The target is acyl carrier protein from Enterobacteriaceae.

Target sequence: MVNREIVMDYILSCLQDLVENGVEIKPDSDLVNDLGLESIKVMDLLMMLEDRFDISIPINILLDVKTPAQLMETLLPWLENN

Starting binder sequence: MVAEARSLVERFGDIGADPDLSDEEFDRLFRETRALAEGVLARVAGEPEAARQVAEYIDILDFPYEFLKRRRERWAEKARRRANN

Predicted structure:
């Protein structure tokens, strides 16, 4: 069953592997400005999500996403409706 | 003009996600989209705030291009593995 908690926990778990040691990761952390992720690392995060949930993310819904919370909120309706 | 640049990025993300595009068609769509967006930038060059925002959308366009390209490659790999099994 896919729900808010499962999606958020996975996003944060993936970020532990992608972000430099010592950087605090919060749901409201800016992926680029706070967490320091380059575009290739953000693409890795999205790829991990596609593989975990067996989906093809409609990339246009992500153009304004800056934080893990925003990413979860944007993806969750897609996961529930598919 | 800023909305036009955003619309170009969104159109690429929609059309470029079509799995039936050949790699050639996908790359051509990107090049054409980028050229159109550069044209928008040129038309607002005398408006510094608009120019900055349009330039930002041009930079952002690389993201859906590279992401969709990687998705196409990953799916082609999976298809080859299924065909070989």
């Amino acid at each position: 069953m896919v729900n808010r908690e499962i999606v958020m926990d996975y996003i944060l778990s993936c970020l532990q592997d992608l972000v430099e040691n010592g950087v605090e990761i919060k749901p409201d952390s800016d992926l680029v400005n706070d967490l320091g992720l380059e575009s290739i690392k953000v693409m890795d995060l999205l790829m991990m999500l596609e593989d975990r949930f067996d989906i093809s993310i409609p990339i246009n819904i992500l153009l304004d996403v800056k934080t893990p919370a925003q990413l979860m909120e944007t993806l969750l309706p897609w996961l529930e409706n598919n | 003009m800023v909305a036009e640049a955003r619309s170009l990025v969104e159109r690429f993300g929609d059309i470029g996600a079509d799995p039936d595009l050949s790699d050639e068609e996908f790359d051509r769509l990107f090049r054409e989209t980028r050229a159109l967006a550069e044209g928008v930038l040129a038309r607002v060059a005398g408006e510094p705030e608009a120019a900055r925002q349009v330039a930002e959308y041009i930079d952002i366009l690389d993201f859906p291009y590279e992401f969709l390209k990687r998705r196409r490659e990953r799916w082609a790999e999976k298809a080859r593995r299924r065909a070989n099994n």

All structures and binding outcomes here are computed predictions, not measurements.

As a first check, are the binder replacements F63→V and E66→Q a gain, a loss or a wash? A predicted loss against the parent, the best design so far. F63, on the binder's third helix, lies against the target's V42, M43, L46 and I59, while E66 touches M43. The variant cannot be placed reliably on the target. Valine may be too short for this hydrophobic patch, but the two effects cannot be separated.

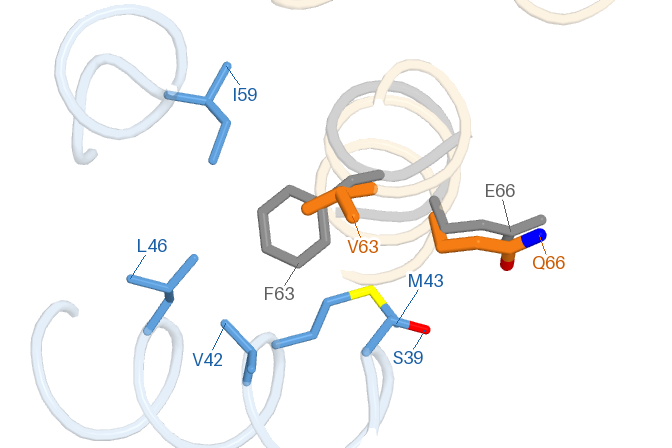
F63→V and E66→Q near target V42, M43, L46 and I59, with old side chains in gray, new ones in orange and target residues in blue. Only one of the repeated predictions is pictured each time, with dashes for its possible hydrogen bonds; a bond that most other predictions lack is treated as absent in the text.

How is binding affected by R70→W? Negatively, in the prediction. The arginine, also on the third helix, rests against the target's I40, whereas tryptophan meets M47 instead. A rigid ring may fit this spot less well than a long, flexible side chain.

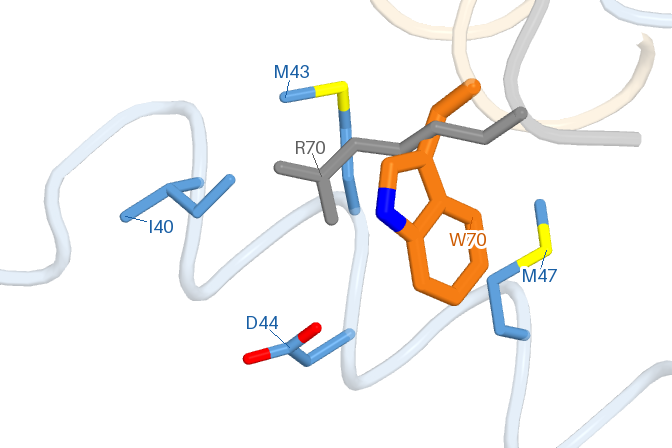
R70→W with target I40, M43, D44 and M47.

How should a variant with F67→W and R71→K rank against the parent? Below it in predicted binding. Tryptophan keeps F67's contacts with the target's M43, L46, E50 and I59 and adds M47. Lysine keeps R71's salt bridge to target E50, but gives up a hydrogen bond to the backbone of I57 and forms one with S56. The loss could come from the bulkier ring, the missing backbone bond or both.

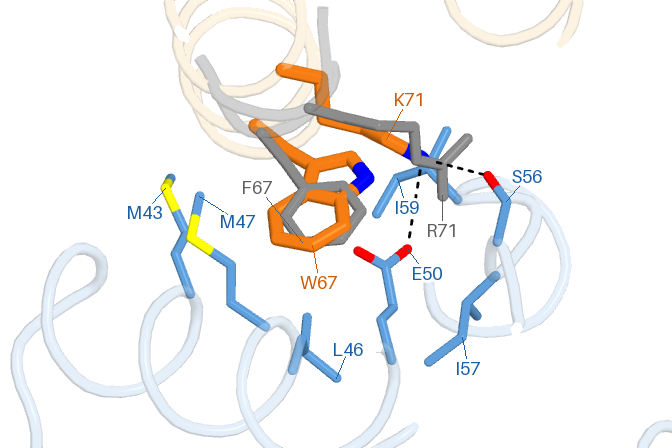
F67→W and R71→K with target M43, L46, M47, E50, S56, I57 and I59.

If R70→F were made, would binding suffer? Yes, it is predicted to. Phenylalanine trades the target's I40 for M43 and M47. Binder P64 gains target L63, but F63 loses target V42 and F67 loses target E50. Both rings tried at position 70 reach methionine without benefit, which suggests that hydrophobic contact alone is not enough there.

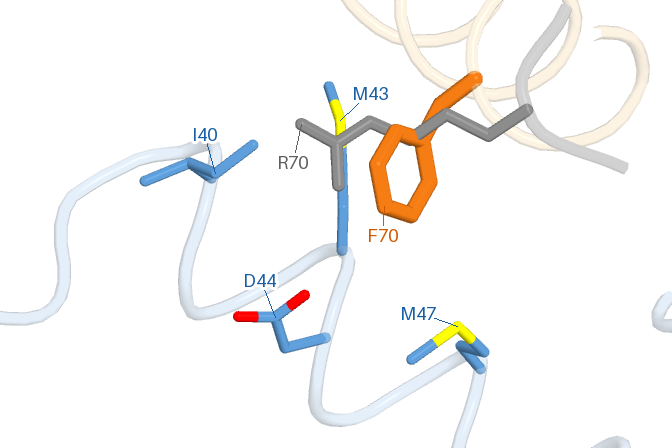
R70→F with target I40, M43, D44 and M47.

Is R71→L a gain, a loss or a wash? A large predicted loss. Leucine can supply neither the salt bridge to target E50 nor the hydrogen bond to the I57 backbone, and no dependable bound arrangement emerges. Since this replacement comes alone, it points to R71 as a polar anchor.

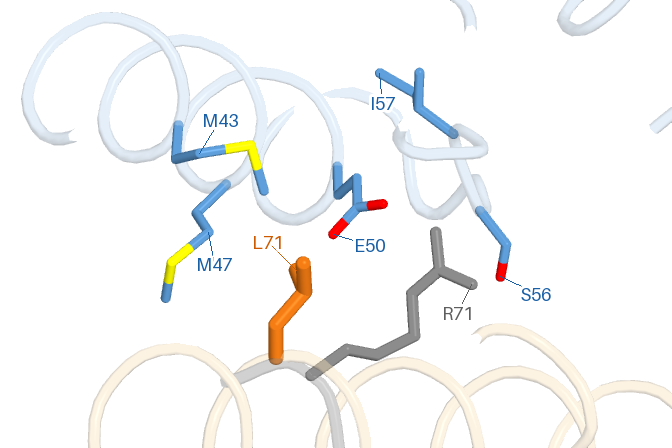
R71→L with target M43, M47, E50, S56 and I57.

What does P64→Y do to binding? It improves predicted binding, and the variant becomes the parent. Proline, on the third helix, touches only the target's I59. Tyrosine keeps that contact, lies against neighbouring N60 and hydrogen bonds to it. The binder's R6, E10 and I60 also gain contact with target L63, while V9 loses it and F63 leaves target I59. A ring with a polar tip plausibly suits this place, where a hydrophobic side chain adjoins an amide.

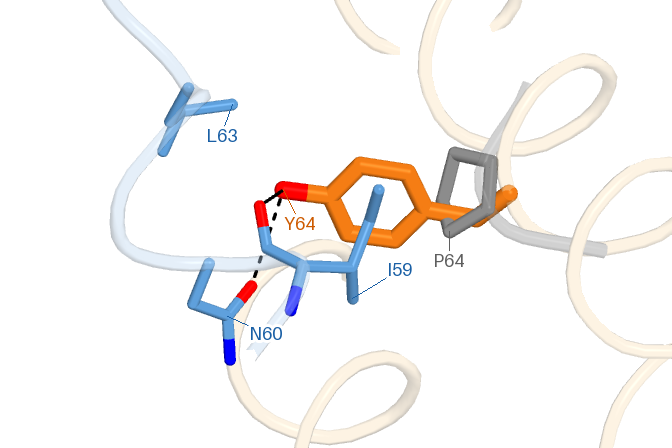
P64→Y with target I59, N60 and L63.

Where does a variant with F67→D and R71→L rank? Far below the parent in predicted binding, with no trustworthy placement on the target. Aspartate would put a negative charge among the target's M43, L46, M47 and I59, close to acidic E50. That looks unfavorable, but R71→L was already very costly alone, so the aspartate's share is unknown.

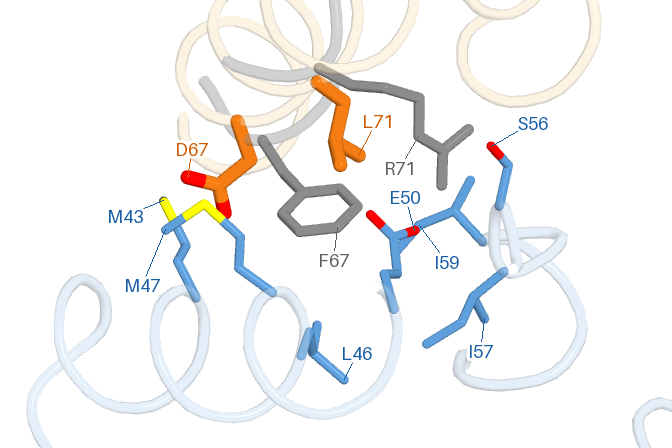
F67→D and R71→L, with the variant laid onto the earlier design's pose, near target M43, L46, M47, E50, S56, I57 and I59.

Would binding suffer with Y64→L and F67→W? Yes, it is expected to suffer badly. Leucine cannot make the tyrosine's hydrogen bond to target N60, and tryptophan again adds bulk beside target M43 and L46. How this variant sits on the target is too uncertain to tell which matters more.

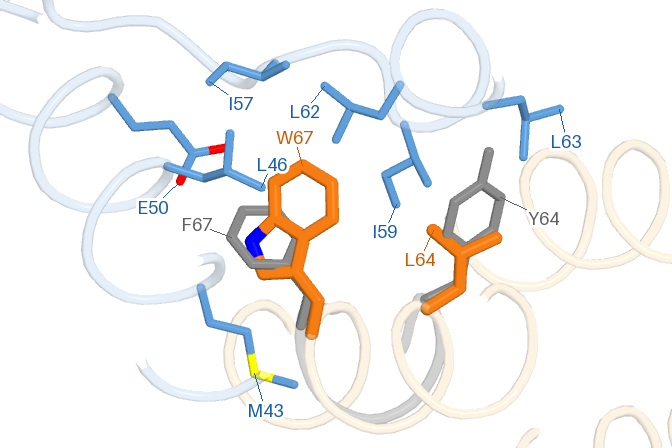
F67→W and Y64→L with target M43, L46, E50, I57, I59, L62 and L63.

Do E10→M and F63→V add up to a gain, a loss or a wash? A predicted loss. On the binder's first helix, methionine preserves E10's contacts with target N60 and L63, including a hydrogen bond involving backbone. Valine keeps only M43 from F63's patch of target S39, V42, M43 and L46, and binder R70 loses M43. The reduced coverage at position 63 is the likelier cause, though it is not isolated.

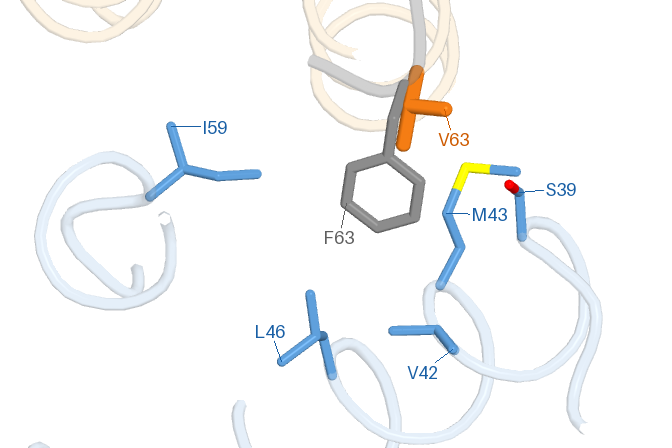
F63→V with target S39, V42, M43, L46 and I59.

How is binding affected by D14→N and F67→W? Very negatively, according to the prediction. Asparagine on the first helix retains the hydrogen bond to target N60, tryptophan touches the same target residues as F67, and F63 even regains target I59. The contacts do not explain the drop, although every variant carrying W67 has fallen below its parent.

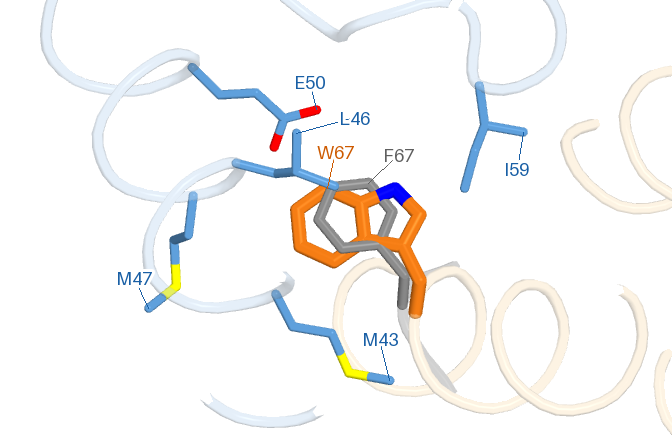
F67→W with target M43, L46, M47, E50 and I59.

How should E10→Y with F63→Y rank against the parent? Far below it in predicted binding. Y10 keeps the old contacts and adds a hydrogen bond to target D64. Y63, however, leaves the target's S39, V42 and L46, touching I40 and M43 instead. The interface rearranges: binder Y64 reaches target M43 and K78 pairs with target D54, while D14's bond to target N60 disappears, as do contacts from R6 and E66. The hydroxyl at position 63 may be unwelcome in a largely nonpolar patch, but either tyrosine could drive the shift.

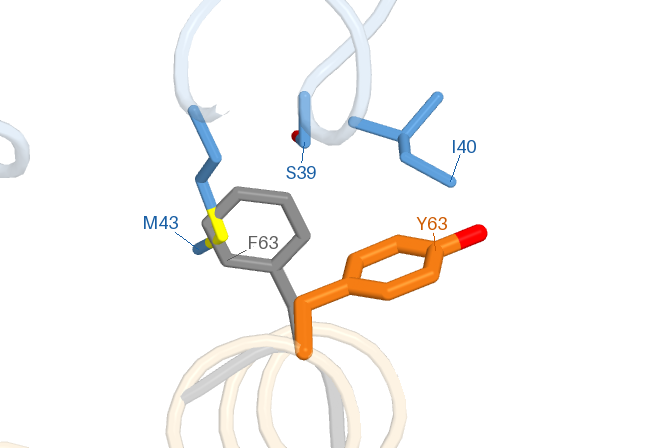
F63→Y, with the old binder laid onto the new pose, near target S39, I40 and M43.

If F63→I were made, would binding suffer? Yes, predicted binding falls. Isoleucine touches only the target's S39, giving up V42, M43 and L46. It is still hydrophobic, so this single replacement suggests that the reach and flat shape of phenylalanine matter.

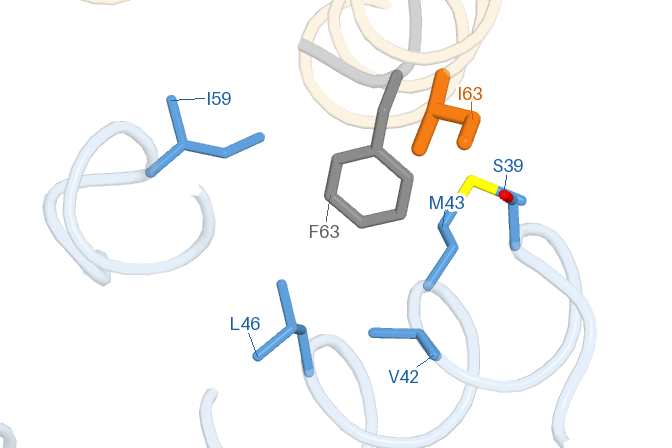
F63→I with target S39, V42, M43, L46 and I59.

Is D14→N with F67→G a gain, a loss or a wash? A predicted loss. N14 keeps the bond to target N60, but glycine merely grazes M43 where the ring spanned the target's M43, L46, M47, E50 and I59. Binder F63, Y64 and L68 pick up target L62, L63 and I59 respectively, while F63 loses L46, and E66 and R70 lose M43. With D14→N common to both variants, glycine costs less than tryptophan did, perhaps because neighbours can adjust to a gap more easily than to extra bulk.

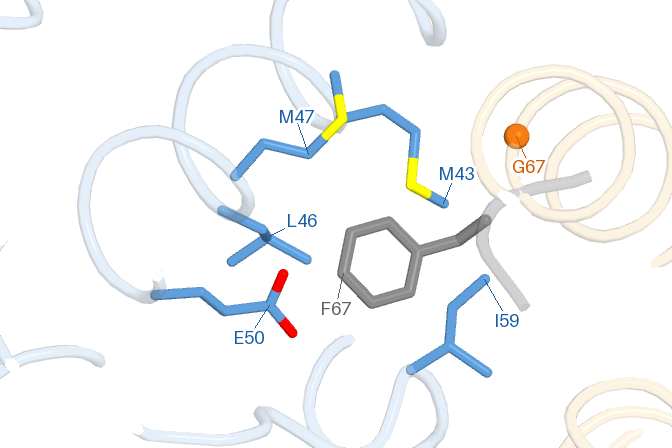
F67→G with target M43, L46, M47, E50 and I59.

How does binding respond to R6→E and W75→R? Positively, in the prediction, and both are carried into the new parent. On the first helix, position 6 loses its salt bridge to target D64 and most of its contact with L63, which binder E10 also leaves. On the third helix, arginine hydrogen bonds to target S56, which tryptophan only brushed. A positive hydrogen bond donor plausibly suits this loop near the target's acidic residues, though neither replacement is tested alone.

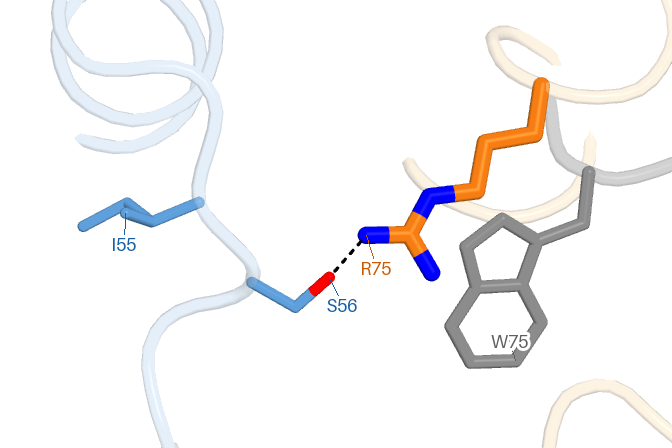
W75→R with target I55 and S56.

Where should D14→S with R70→D be ranked? Below the parent in predicted binding. Serine loses the hydrogen bond to target N60 and hardly reaches it. Aspartate only skims target M43 and M47, whereas R70 rests against M47 in this parent, and it brings negative charge near target D44. Binder E10 regains target L63, but either shortened side chain could outweigh that.

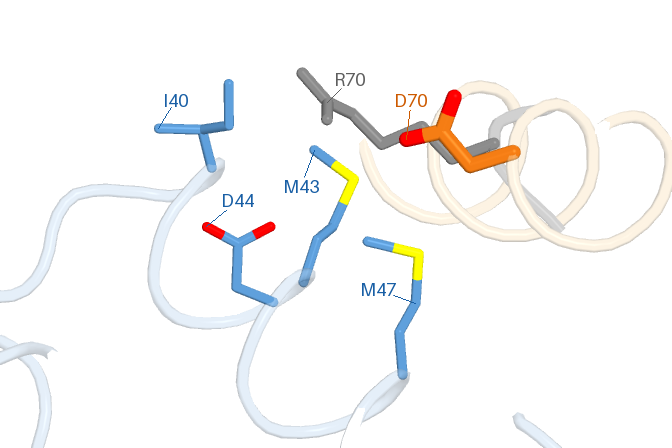
R70→D with target I40, M43, D44 and M47.

Would F67→H make binding suffer? Yes, severely, in the prediction. Histidine keeps a ring, but a smaller, more polar one, and the variant has no reliable bound position. The surface formed by the target's M43, L46, M47 and I59 appears to favor phenylalanine's particular size and nonpolar face.

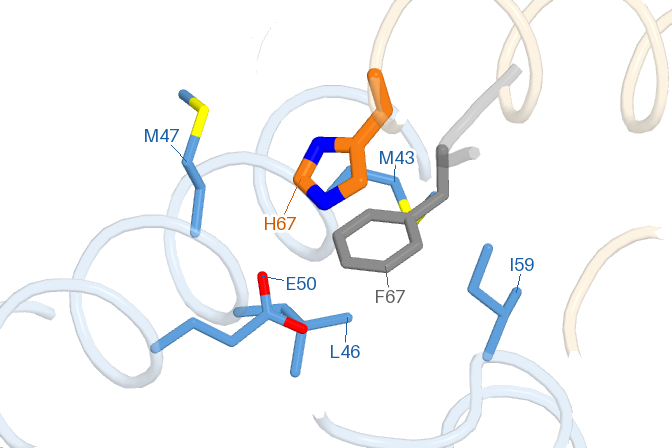
F67→H with target M43, L46, M47, E50 and I59.

Are E4→L and L68→F a gain, a loss or a wash? A predicted gain, and the parent now carries both. Position 4, on the first helix, makes no lasting target contact before or after. At position 68, on the third helix, phenylalanine reaches target I59, which leucine did not steadily touch. That added hydrophobic contact is the more visible explanation, although an indirect effect of L4 remains possible.

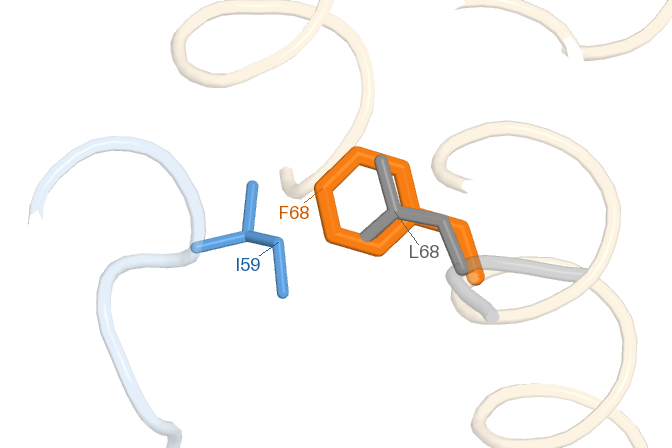
L68→F with target I59.

How is binding affected by Y64→Q and K78→D? Negatively, as modelled. Glutamine keeps the contact with target I59 and the hydrogen bond to N60, but no longer lies against N60. Aspartate gives up K78's salt bridge to target D51. Binder E10 loses its close fit against target N60 and binder I60 leaves target L63, while R70 gains a salt bridge to target D44. Losing the ring, reversing the charge or both may be responsible.

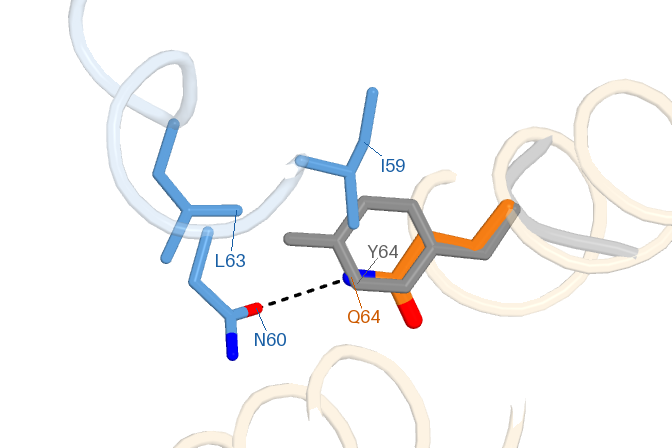
Y64→Q with target I59, N60 and L63.

How should R75→K rank against the parent? About level in predicted binding, so the parent keeps its arginine. In this parent, R75 forms a salt bridge to target E50 and hydrogen bonds to S56 and the backbone of I55. Lysine retains only the S56 bond, while binder R70 gains a salt bridge to target D44. Arginine's extra contacts seem dispensable here, or are offset by the new pairing.

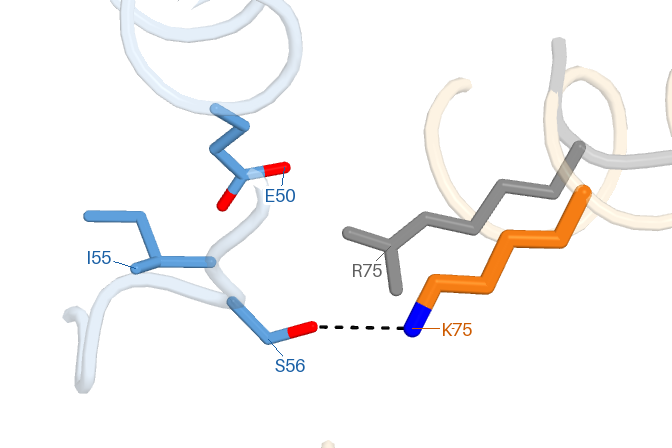
R75→K with target E50, I55 and S56.

The best design overall carries E4→L, R6→E, P64→Y, L68→F and W75→R. Its predicted binding is far better than the starting design's, and its interface is modelled with confidence.

Final binder sequence: MVALAESLVERFGDIGADPDLSDEEFDRLFRETRALAEGVLARVAGEPEAARQVAEYIDILDFYYEFFKRRRERRAEKARRRANN

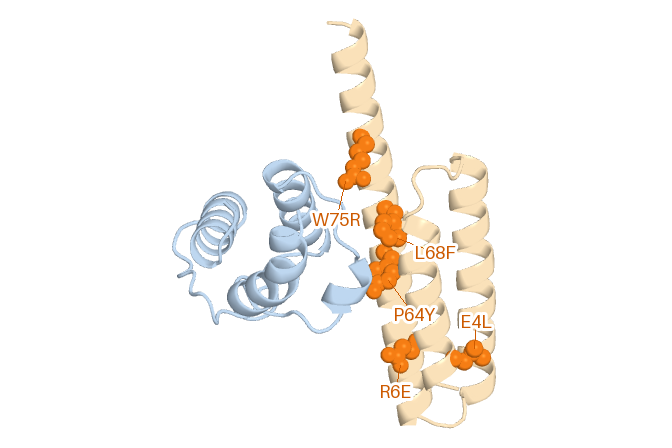
The whole final complex, with the target in pale blue, the binder in pale orange and side chains that differ from the start as orange spheres.

The predictions favor a binder whose third helix presents a cluster of aromatic rings beside a run of positive side chains. Phenylalanines at binder positions 63 and 67 cover the target's V42, M43, L46 and I59. Tyrosine at 64 suits target I59 and N60, and phenylalanine at 68 adds contact with I59. From the first helix, E10 and D14 also hydrogen bond to target N60.

Among the positive residues, R71 appears especially important, linking target E50 to the I57 backbone. R74 and K78 pair with target D51, position 75 accepts arginine or lysine beside target S56, and R70 stretches across target I40, M43 and M47.

The predictions argue against short, branched side chains at 63, a smaller, larger or more polar residue at 67, aromatic rings at 70 and leucine at 71. Tyrosine at 63 and acidic residues at 70 or 78 also look unpromising, though these, like several changes at 67, were only tried alongside other replacements.